# Mutating an antibody Fv against a bacterial DUF3969 protein

The target was a bacterial protein of the DUF3969 family, possibly a single domain of it. The binding site was a mostly helical surface mixing acidic, polar and hydrophobic side chains.

Target sequence: MKISINADDLDQFKFFLNTLLLGGVTALLQKKANIDDIEYLMFGPKSIELLKLIPVEPVYSDLIHQGTEIEDIASLLPGELNNYLESLQEAILHNYQSISLSKQDPVKITLFFDKTEYLVK

Starting Fv: VH: EVQLVESGGGLVQPGGSLRLSCAASGFTYSIPYMHWVRQAPGKGLEWVASINVDSGKTYYADSVKGRFTISADTSKNTAYLQMNSLRAEDTAVYYCARSYFPSFFRYWGQGTLVTVSS VL: DIQMTQSPSSLSASVGDRVTITCRASQSVVRQLAWYQQKPGKAPKLLIYSADRLESGVPSRFSGSRSGTDFTLTISSLQPEDFATYYCQQALIYPLTFGQGTKVEIK

Modelled complex:
Amino acid sequence: MKISINADDLDQFKFFLNTLLLGGVTALLQKKANIDDIEYLMFGPKSIELLKLIPVEPVYSDLIHQGTEIEDIASLLPGELNNYLESLQEAILHNYQSISLSKQDPVKITLFFDKTEYLVK
Amino acid sequence: EVQLVESGGGLVQPGGSLRLSCAASGFTYSIPYMHWVRQAPGKGLEWVASINVDSGKTYYADSVKGRFTISADTSKNTAYLQMNSLRAEDTAVYYCARSYFPSFFRYWGQGTLVTVSS
Amino acid sequence: DIQMTQSPSSLSASVGDRVTITCRASQSVVRQLAWYQQKPGKAPKLLIYSADRLESGVPSRFSGSRSGTDFTLTISSLQPEDFATYYCQQALIYPLTFGQGTKVEIK
Repeated sequence: MKISINADDLDQFKFFLNTLLLGGVTALLQKKANIDDIEYLMFGPKSIELLKLIPVEPVYSDLIHQGTEIEDIASLLPGELNNYLESLQEAILHNYQSISLSKQDPVKITLFFDKTEYLVK
Repeated sequence: EVQLVESGGGLVQPGGSLRLSCAASGFTYSIPYMHWVRQAPGKGLEWVASINVDSGKTYYADSVKGRFTISADTSKNTAYLQMNSLRAEDTAVYYCARSYFPSFFRYWGQGTLVTVSS
Repeated sequence: DIQMTQSPSSLSASVGDRVTITCRASQSVVRQLAWYQQKPGKAPKLLIYSADRLESGVPSRFSGSRSGTDFTLTISSLQPEDFATYYCQQALIYPLTFGQGTKVEIK
């Protein structure tokens, strides 16, 4: 199963990425997801490689790098984990102030399953 | 381009007060943390205070707690450091800095000198 | 409070030399460590964040590494513009703390 994201401009991409990061970090804060699953999903080498291709503000790559440290903090400094996750969440929430969505070009998700394509509007 | 400009430094007697300002310009996007870092003449760097402009959460070094107050005016993109009950050991160049997180200081001003002497 | 101990406090080197500066944290800071360069009369400049990540616009001769609570800044081939004072800083726990600095001087 393969899922593709199609964003026509940087603000659409930033809105989608920021919202995905918010969901992941919030799920960790609410203890509703495993750290390993969230790190594998969004705080790994694939996400870092994606951001090398896209000229967005440094905060987005910085968020990904900070996310790679969550498991280490949980194991070595568990008393700092919630503060660390809260600081990530605060940065993610702040980023919405700098994202300007055009009503003419909304963020779209295109789903691909092998040889079948679905548009999500 | 991106600039942070400190002002308000000067000579003050012990027990006096000063208010430092840090005006930011050239940012095409908002950055939530503002910091003050000081450096005494011939000495190293010392973190003084931080504020998150969204939450209003503030953090202070023990050496300045109760005497210094960090604040921000987001409409002016400016941070402030109110320094009361100044002591000779507060003599330093005061740098402002900004960051996306509470910790890594990516953007720095040029510093303003505060001299506290009797 | 987390104390950051830099070594050496100063060193002399020639252009082209490999320079290594170390920093030890008094407790784990995971990879939440930054390195700064400061030239006389100037503000500090971020070189390395998250222990080993090179800041944009910083030359690739600079690198950082971590082994436990020991952190290293390496300059692979020293250039004339690299003579400065270098500071490490832990970026995890308030109060944020800096090392005492390492002055790199021309031999």

All structures and changes in binding described here were predicted by computer, and none was measured. Each round mutated the best design so far, called the template, and was compared with it. Antibody residues are marked heavy or light and numbered sequentially along each chain; unmarked residues belong to the target.

## Round 1

Heavy Y29F/D54I/Y100I touched all three heavy CDRs. Heavy Y29 had rested on E57, heavy D54 had hydrogen-bonded to H94 and Q97, and heavy Y100 had leaned on V59. In this variant, the predicted interaction was greatly weakened, and the template stayed. No reliable complex emerged. Isoleucine cannot make the aspartate's hydrogen bonds, which may have contributed.

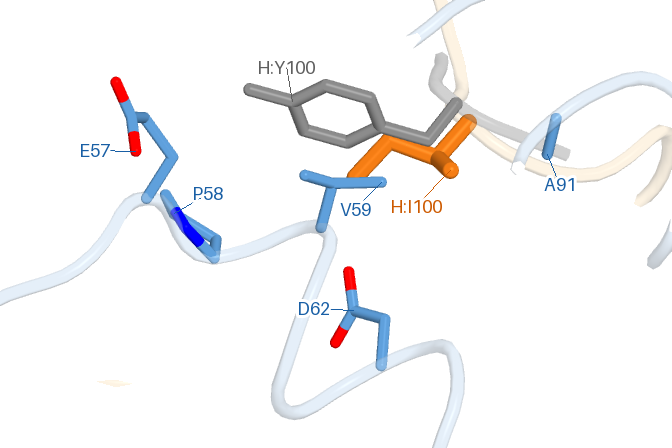
Heavy Y100I near target E57, V59 and D62, with the old side chain gray, the new one orange and target residues blue. These views use one predicted model apiece and draw its polar contacts as dashes; the text counts only contacts that most of the models share.

## Round 2

Heavy S30K/R106Y replaced a CDR-H1 serine hydrogen-bonded to H94 and S98, and a CDR-H3 arginine salt-bridged to D62. Seemingly, the variant's computed affinity was lower than the template's, so it was dropped. Its placement was uncertain, though tyrosine could not have kept the salt bridge.

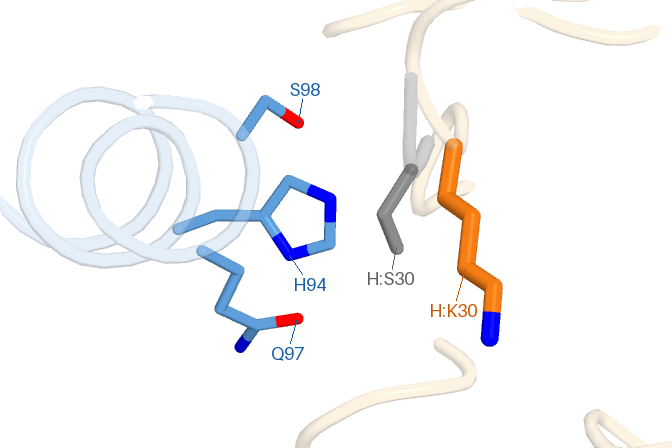
Heavy S30K with target H94, Q97 and S98.

## Round 3

Heavy N52S was combined with light S50E/I93T. Heavy N52 (CDR-H2) had grazed E90, light S50 (CDR-L2) had brushed Q66 and E69, and light I93 (CDR-L3) had lain against E80. With these mutations, the modelled hold on the target tightened, and the variant became the template.

Heavy S52 hydrogen-bonded to E90 and light T93 to E80, while light R53 gained a salt bridge to D62. These gains may have outweighed the placement of light E50 near the like-charged D62 and E69, and the loss of salt bridges from heavy K57 to E90 and light R31 to D72.

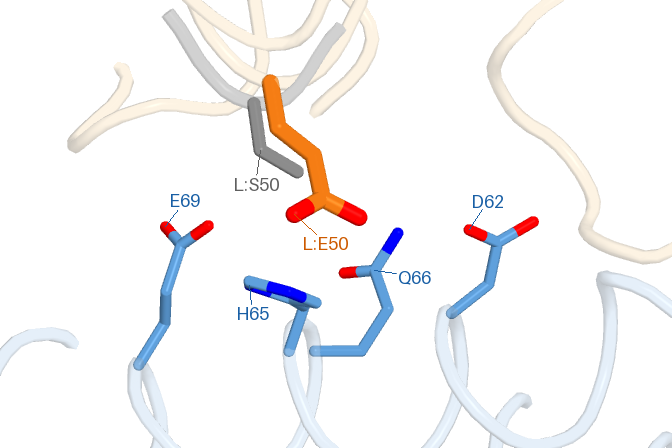
Light S50E with target D62, H65, Q66 and E69.

## Round 4

Heavy Y29L/S55T came with light L92M. Heavy Y29 had contacted E57, heavy S55 (CDR-H2) had hydrogen-bonded to E90, and light L92 (CDR-L3) had scarcely reached I73 and L77. Under these mutations, predicted affinity moved upward, and all three were carried forward.

Heavy L29 now met S98, heavy T55 rested on E90, and light M92 settled against I73 and L77, a hydrophobic patch suited to methionine's longer, flexible chain. Heavy F101 shifted from D62, L63 and Q66 toward Y84 and S87. Better packing was a plausible cause, though no mutation was isolated.

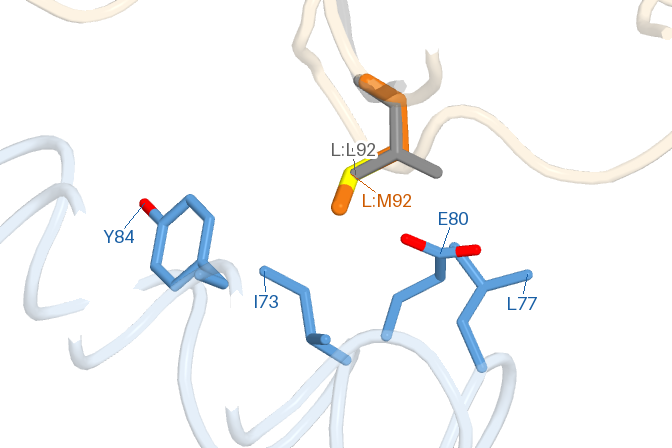
Light L92M with target I73, L77, E80 and Y84.

## Round 5

Heavy I31Y/P102R joined light R53L. Heavy I31 (CDR-H1) had grazed H94, heavy P102 (CDR-H3) had sat on Q66, and light R53 (CDR-L2) had paired with D62 while lying along H65. Going by the prediction, this Fv may well have bound less avidly, and it was set aside.

Heavy Y31 reached V59 and heavy R102 met Y84. Light L53 still covered H65 but had no charge to offer D62, a possible source of the decline.

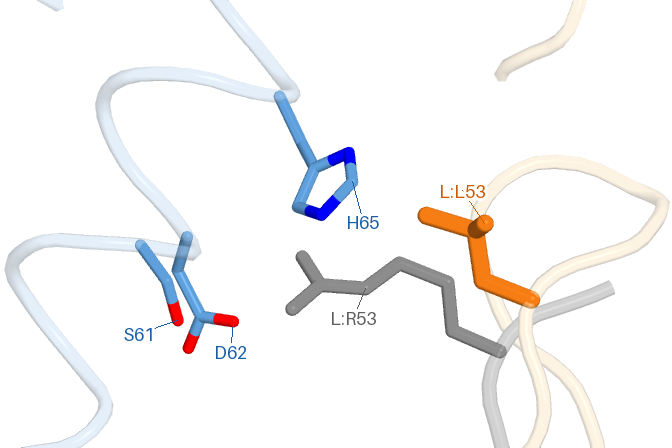
Light R53L with target S61, D62 and H65.

## Round 6

Heavy P32Y/D54E/F101M altered two residues that lay against H94, plus the CDR-H3 phenylalanine nestled among Y84, S87, L88 and A91. Predicted binding afterward was far worse than the template's, and the mutations were discarded. The complex could not be placed reliably. Losing the broad aromatic ring, or crowding H94 with larger neighbors, could each have been responsible.

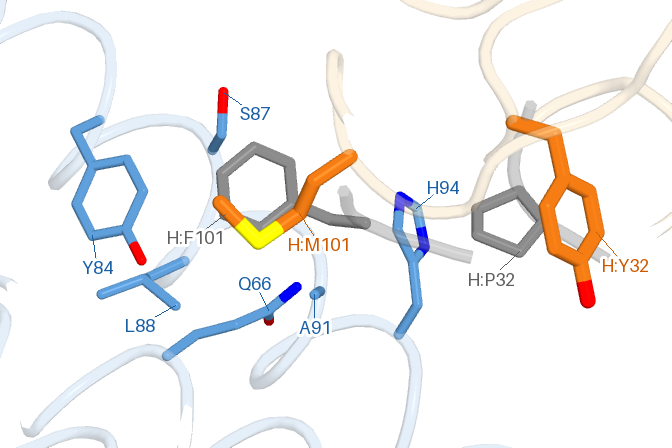
Heavy F101M/P32Y with target Y84, S87, L88, A91 and H94.

## Round 7

Heavy V53T and light D52T changed residues in CDR-H2 and CDR-L2 that had no steady contact with the target. In this variant, the computed interaction was strengthened, and it became the template. Neither threonine made a steady contact either, so the contacts did not explain the gain.

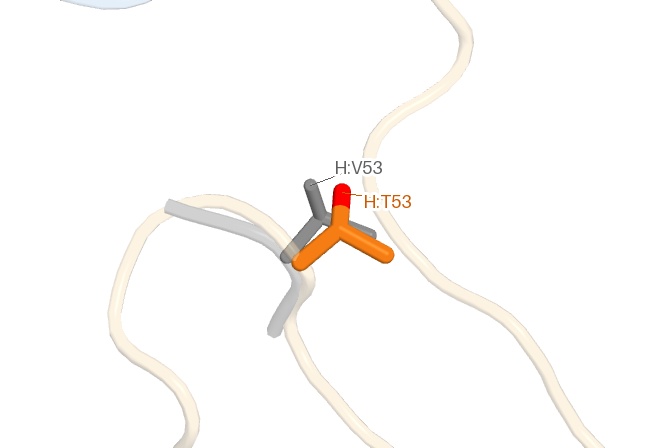
Heavy V53T, with no target residue close enough to be drawn.

## Round 8

Light R31F/E50S/R53Y removed three charges. Light R31 (CDR-L1) had hydrogen-bonded to T68 and E69, light E50 had lain on H65 and E69 and bonded to Q66, and light R53 had bridged to D62. Seemingly, modelled affinity was far lower, so the template was retained.

Light F31 and light Y53 merely rested on E69 and H65, although light S50 hydrogen-bonded to Q66 and E69. Heavy F101 left Y84 and S87. Stripping arginines from beside an acidic helix probably cost more than the serine returned.

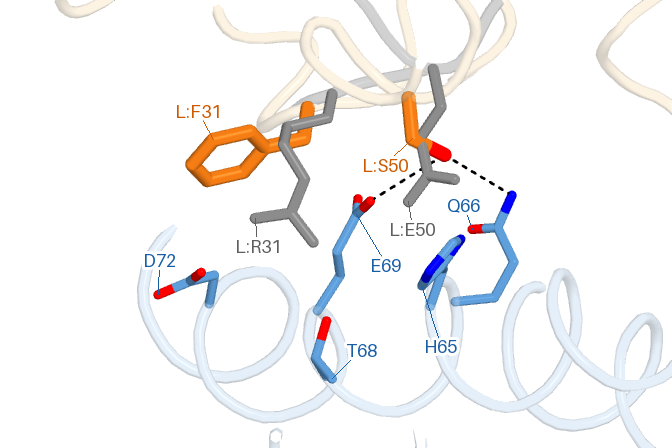
Light R31F/E50S with target H65, Q66, T68, E69 and D72.

## Round 9

Heavy Y33E accompanied light E50D/T93D. Heavy Y33 (CDR-H1) had only skimmed E90 and light T93 had skimmed E80, while light E50 had spanned H65, Q66 and E69. With these mutations, the predicted hold loosened sharply, and none was kept. No trustworthy pose was found, but new carboxylates beside E90 and E80 would be expected to repel them.

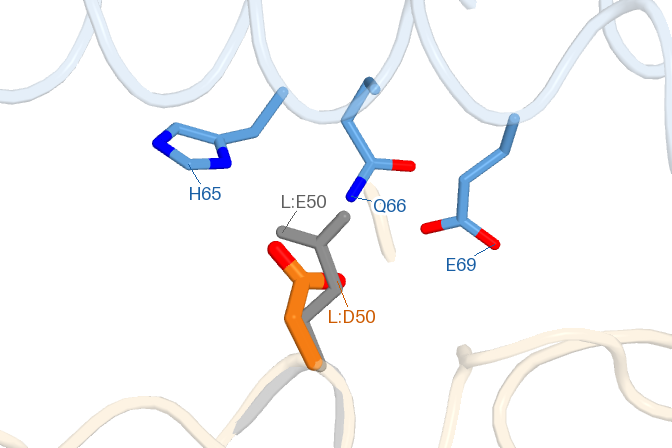
Light E50D laid onto the earlier design's pose, with target H65, Q66 and E69.

## Round 10

Heavy Y33H was paired with light R31Y/Q32D. Heavy Y33 had brushed E90, light R31 had engaged T68 and E69, and light Q32 (CDR-L1) had hydrogen-bonded to Q66 and E69. Under this combination, computed affinity moved steeply downward, and the template stood.

Heavy H33 and light Y31 hardly reached the target, and light D32 put a negative charge next to E69. Light E50 also lost its bond to Q66. Trading hydrogen-bond donors for repulsion likely disrupted this polar cluster.

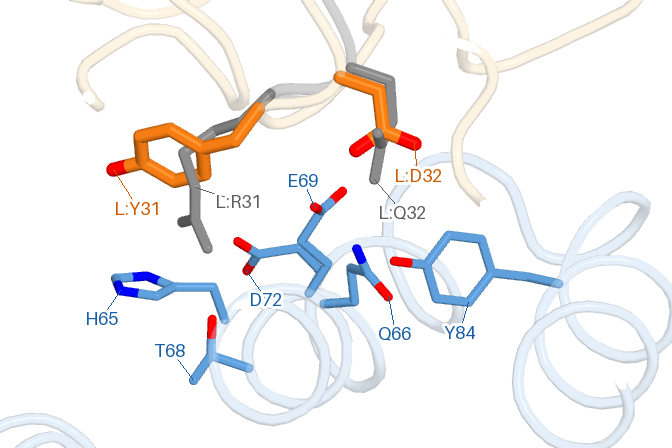
Light R31Y/Q32D with target Q66, T68, E69, D72 and Y84.

## Round 11

Heavy Y33F and light E50F/T93V made three positions nonpolar. Heavy Y33 and light T93 had been in faint contact with E90 and E80, and light E50 had bonded to Q66. The prediction was that this Fv may well have bound less avidly, and it went no further.

Heavy F33 lay against E90, light V93 against E80, and light F50 against H65 and Q66. Heavy F101 again left Y84 and S87. Covering polar groups without hydrogen-bonding to them may have been a poor exchange.

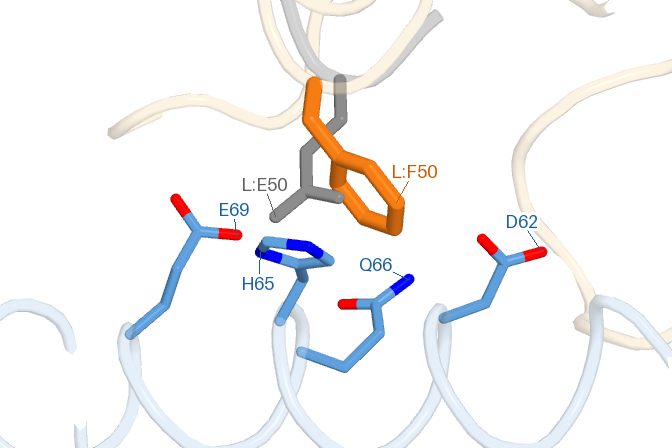
Light E50F with target D62, H65, Q66 and E69.

## Round 12

Light R31M/E50S/R53Y revisited the residues that held T68 and E69, Q66, and D62, respectively. Modelled binding afterward was much worse than the template's, and the variant was dropped.

Light M31 touched E69 without hydrogen bonds, light S50 bonded to Q66, and light Y53 lay on H65 with no salt bridge. Methionine thus failed to rescue the combination from round 8, consistent with a need for arginine at one or both positions.

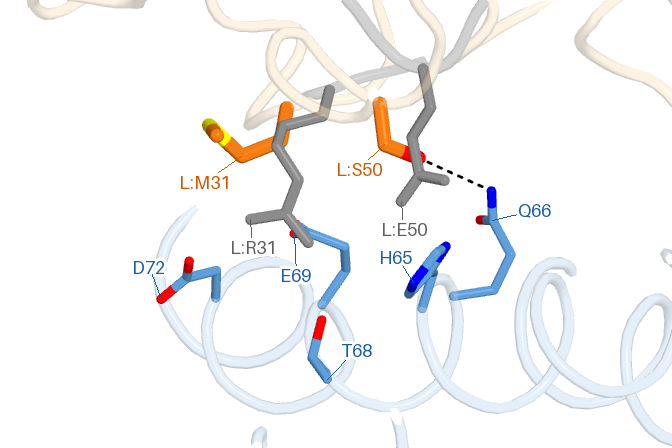
Light R31M/E50S with target H65, Q66, T68, E69 and D72.

## Round 13

Heavy S103F/F104Y enlarged two CDR-H3 residues. The serine had no steady target contact, and the phenylalanine had just brushed Q66. In this variant, the predicted interaction was weakened, and the template was unchanged.

Neither new ring engaged the target steadily. Heavy F101 lost A91, and hydrogen bonds from light R31 to E69 and light Q32 to Q66 disappeared, suggesting that the bulk disturbed neighboring loops.

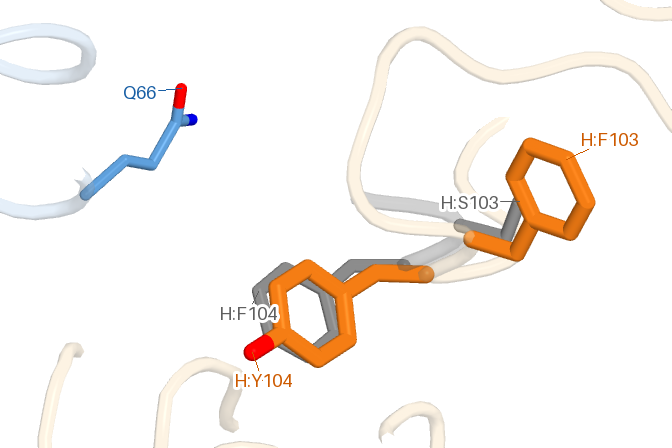
Heavy F104Y/S103F with target Q66.

## Round 14

Light S28W/Y49H changed a CDR-L1 serine resting on L77 and a framework tyrosine hydrogen-bonded to D62. Seemingly, computed affinity was lower, so neither was adopted.

Light W28 covered both L76 and L77, but the shorter light H49 scarcely reached D62, and heavy F101 slipped off Y84 and S87. The added hydrophobic contact apparently did not repay those losses.

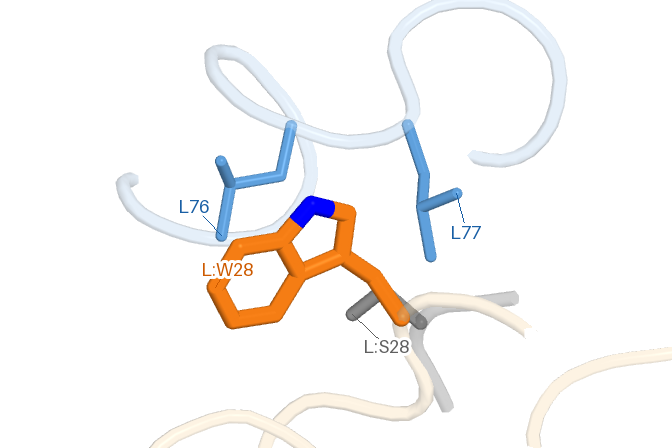
Light S28W with target L76 and L77.

## Round 15

Heavy S30R/D54E/P102L replaced two residues hydrogen-bonded to H94 and the proline on Q66. With these mutations, the modelled hold loosened greatly, and the template remained.

Heavy R30 and heavy E54 both kept bonds to H94, and the glutamate also reached L93. Heavy L102 only grazed S87, however, and heavy F101 lost Y84 and S87. Removing the rigid proline may have unsettled CDR-H3, as it might also have in round 5.

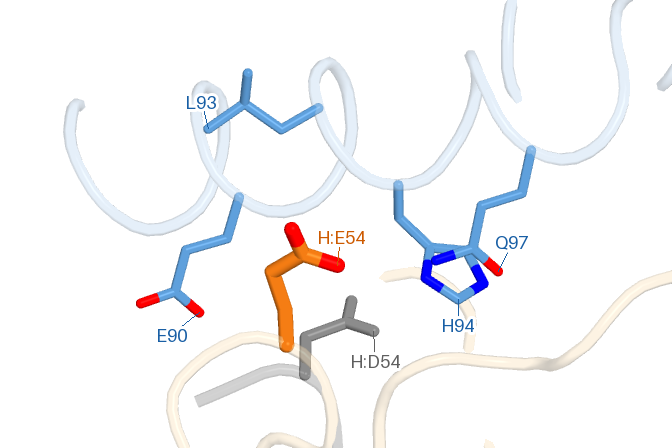
Heavy D54E with target E90, L93, H94 and Q97.

## The resulting design

The best design was the round 7 template, carrying heavy Y29L/N52S/V53T/S55T and light S50E/D52T/L92M/I93T. Its predicted binding was far better than that of the starting Fv, and its modelled interface was moderately confident.

Final Fv: VH: EVQLVESGGGLVQPGGSLRLSCAASGFTLSIPYMHWVRQAPGKGLEWVASISTDTGKTYYADSVKGRFTISADTSKNTAYLQMNSLRAEDTAVYYCARSYFPSFFRYWGQGTLVTVSS VL: DIQMTQSPSSLSASVGDRVTITCRASQSVVRQLAWYQQKPGKAPKLLIYEATRLESGVPSRFSGSRSGTDFTLTISSLQPEDFATYYCQQAMTYPLTFGQGTKVEIK

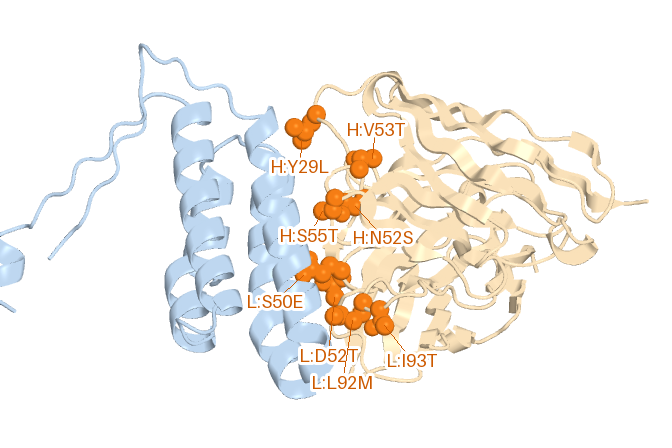
The whole final complex, with the target pale blue, the binder pale orange and side chains that differ from the start as orange spheres.

## What this target wants

Because mutations always came in groups, preferences at single positions are inferences. Along the acidic helix from D62 to E69, the predictions favored hydrogen-bond donors and positive charge: light R31 at T68 and E69, light Q32 at Q66 and E69, and light Y49 and light R53 at D62. Light E50 was an exception, lying on H65 and bonding to Q66 despite its charge.

They also favored an aromatic ring at heavy 101 against Y84, S87, L88 and A91, with proline beside it at heavy 102. Light V30 and light M92 supplied aliphatic packing around I73, the methionine also reaching L77. Around H94, the compact heavy S30, P32 and D54 were preferred, with heavy T55 on E90 and heavy L29 on S98.

The predictions disfavored variants that added acids at light 32, light 93 or heavy 33, replaced the light-chain arginines at 31 and 53 with neutral residues, or put extra bulk in CDR-H3 or beside H94.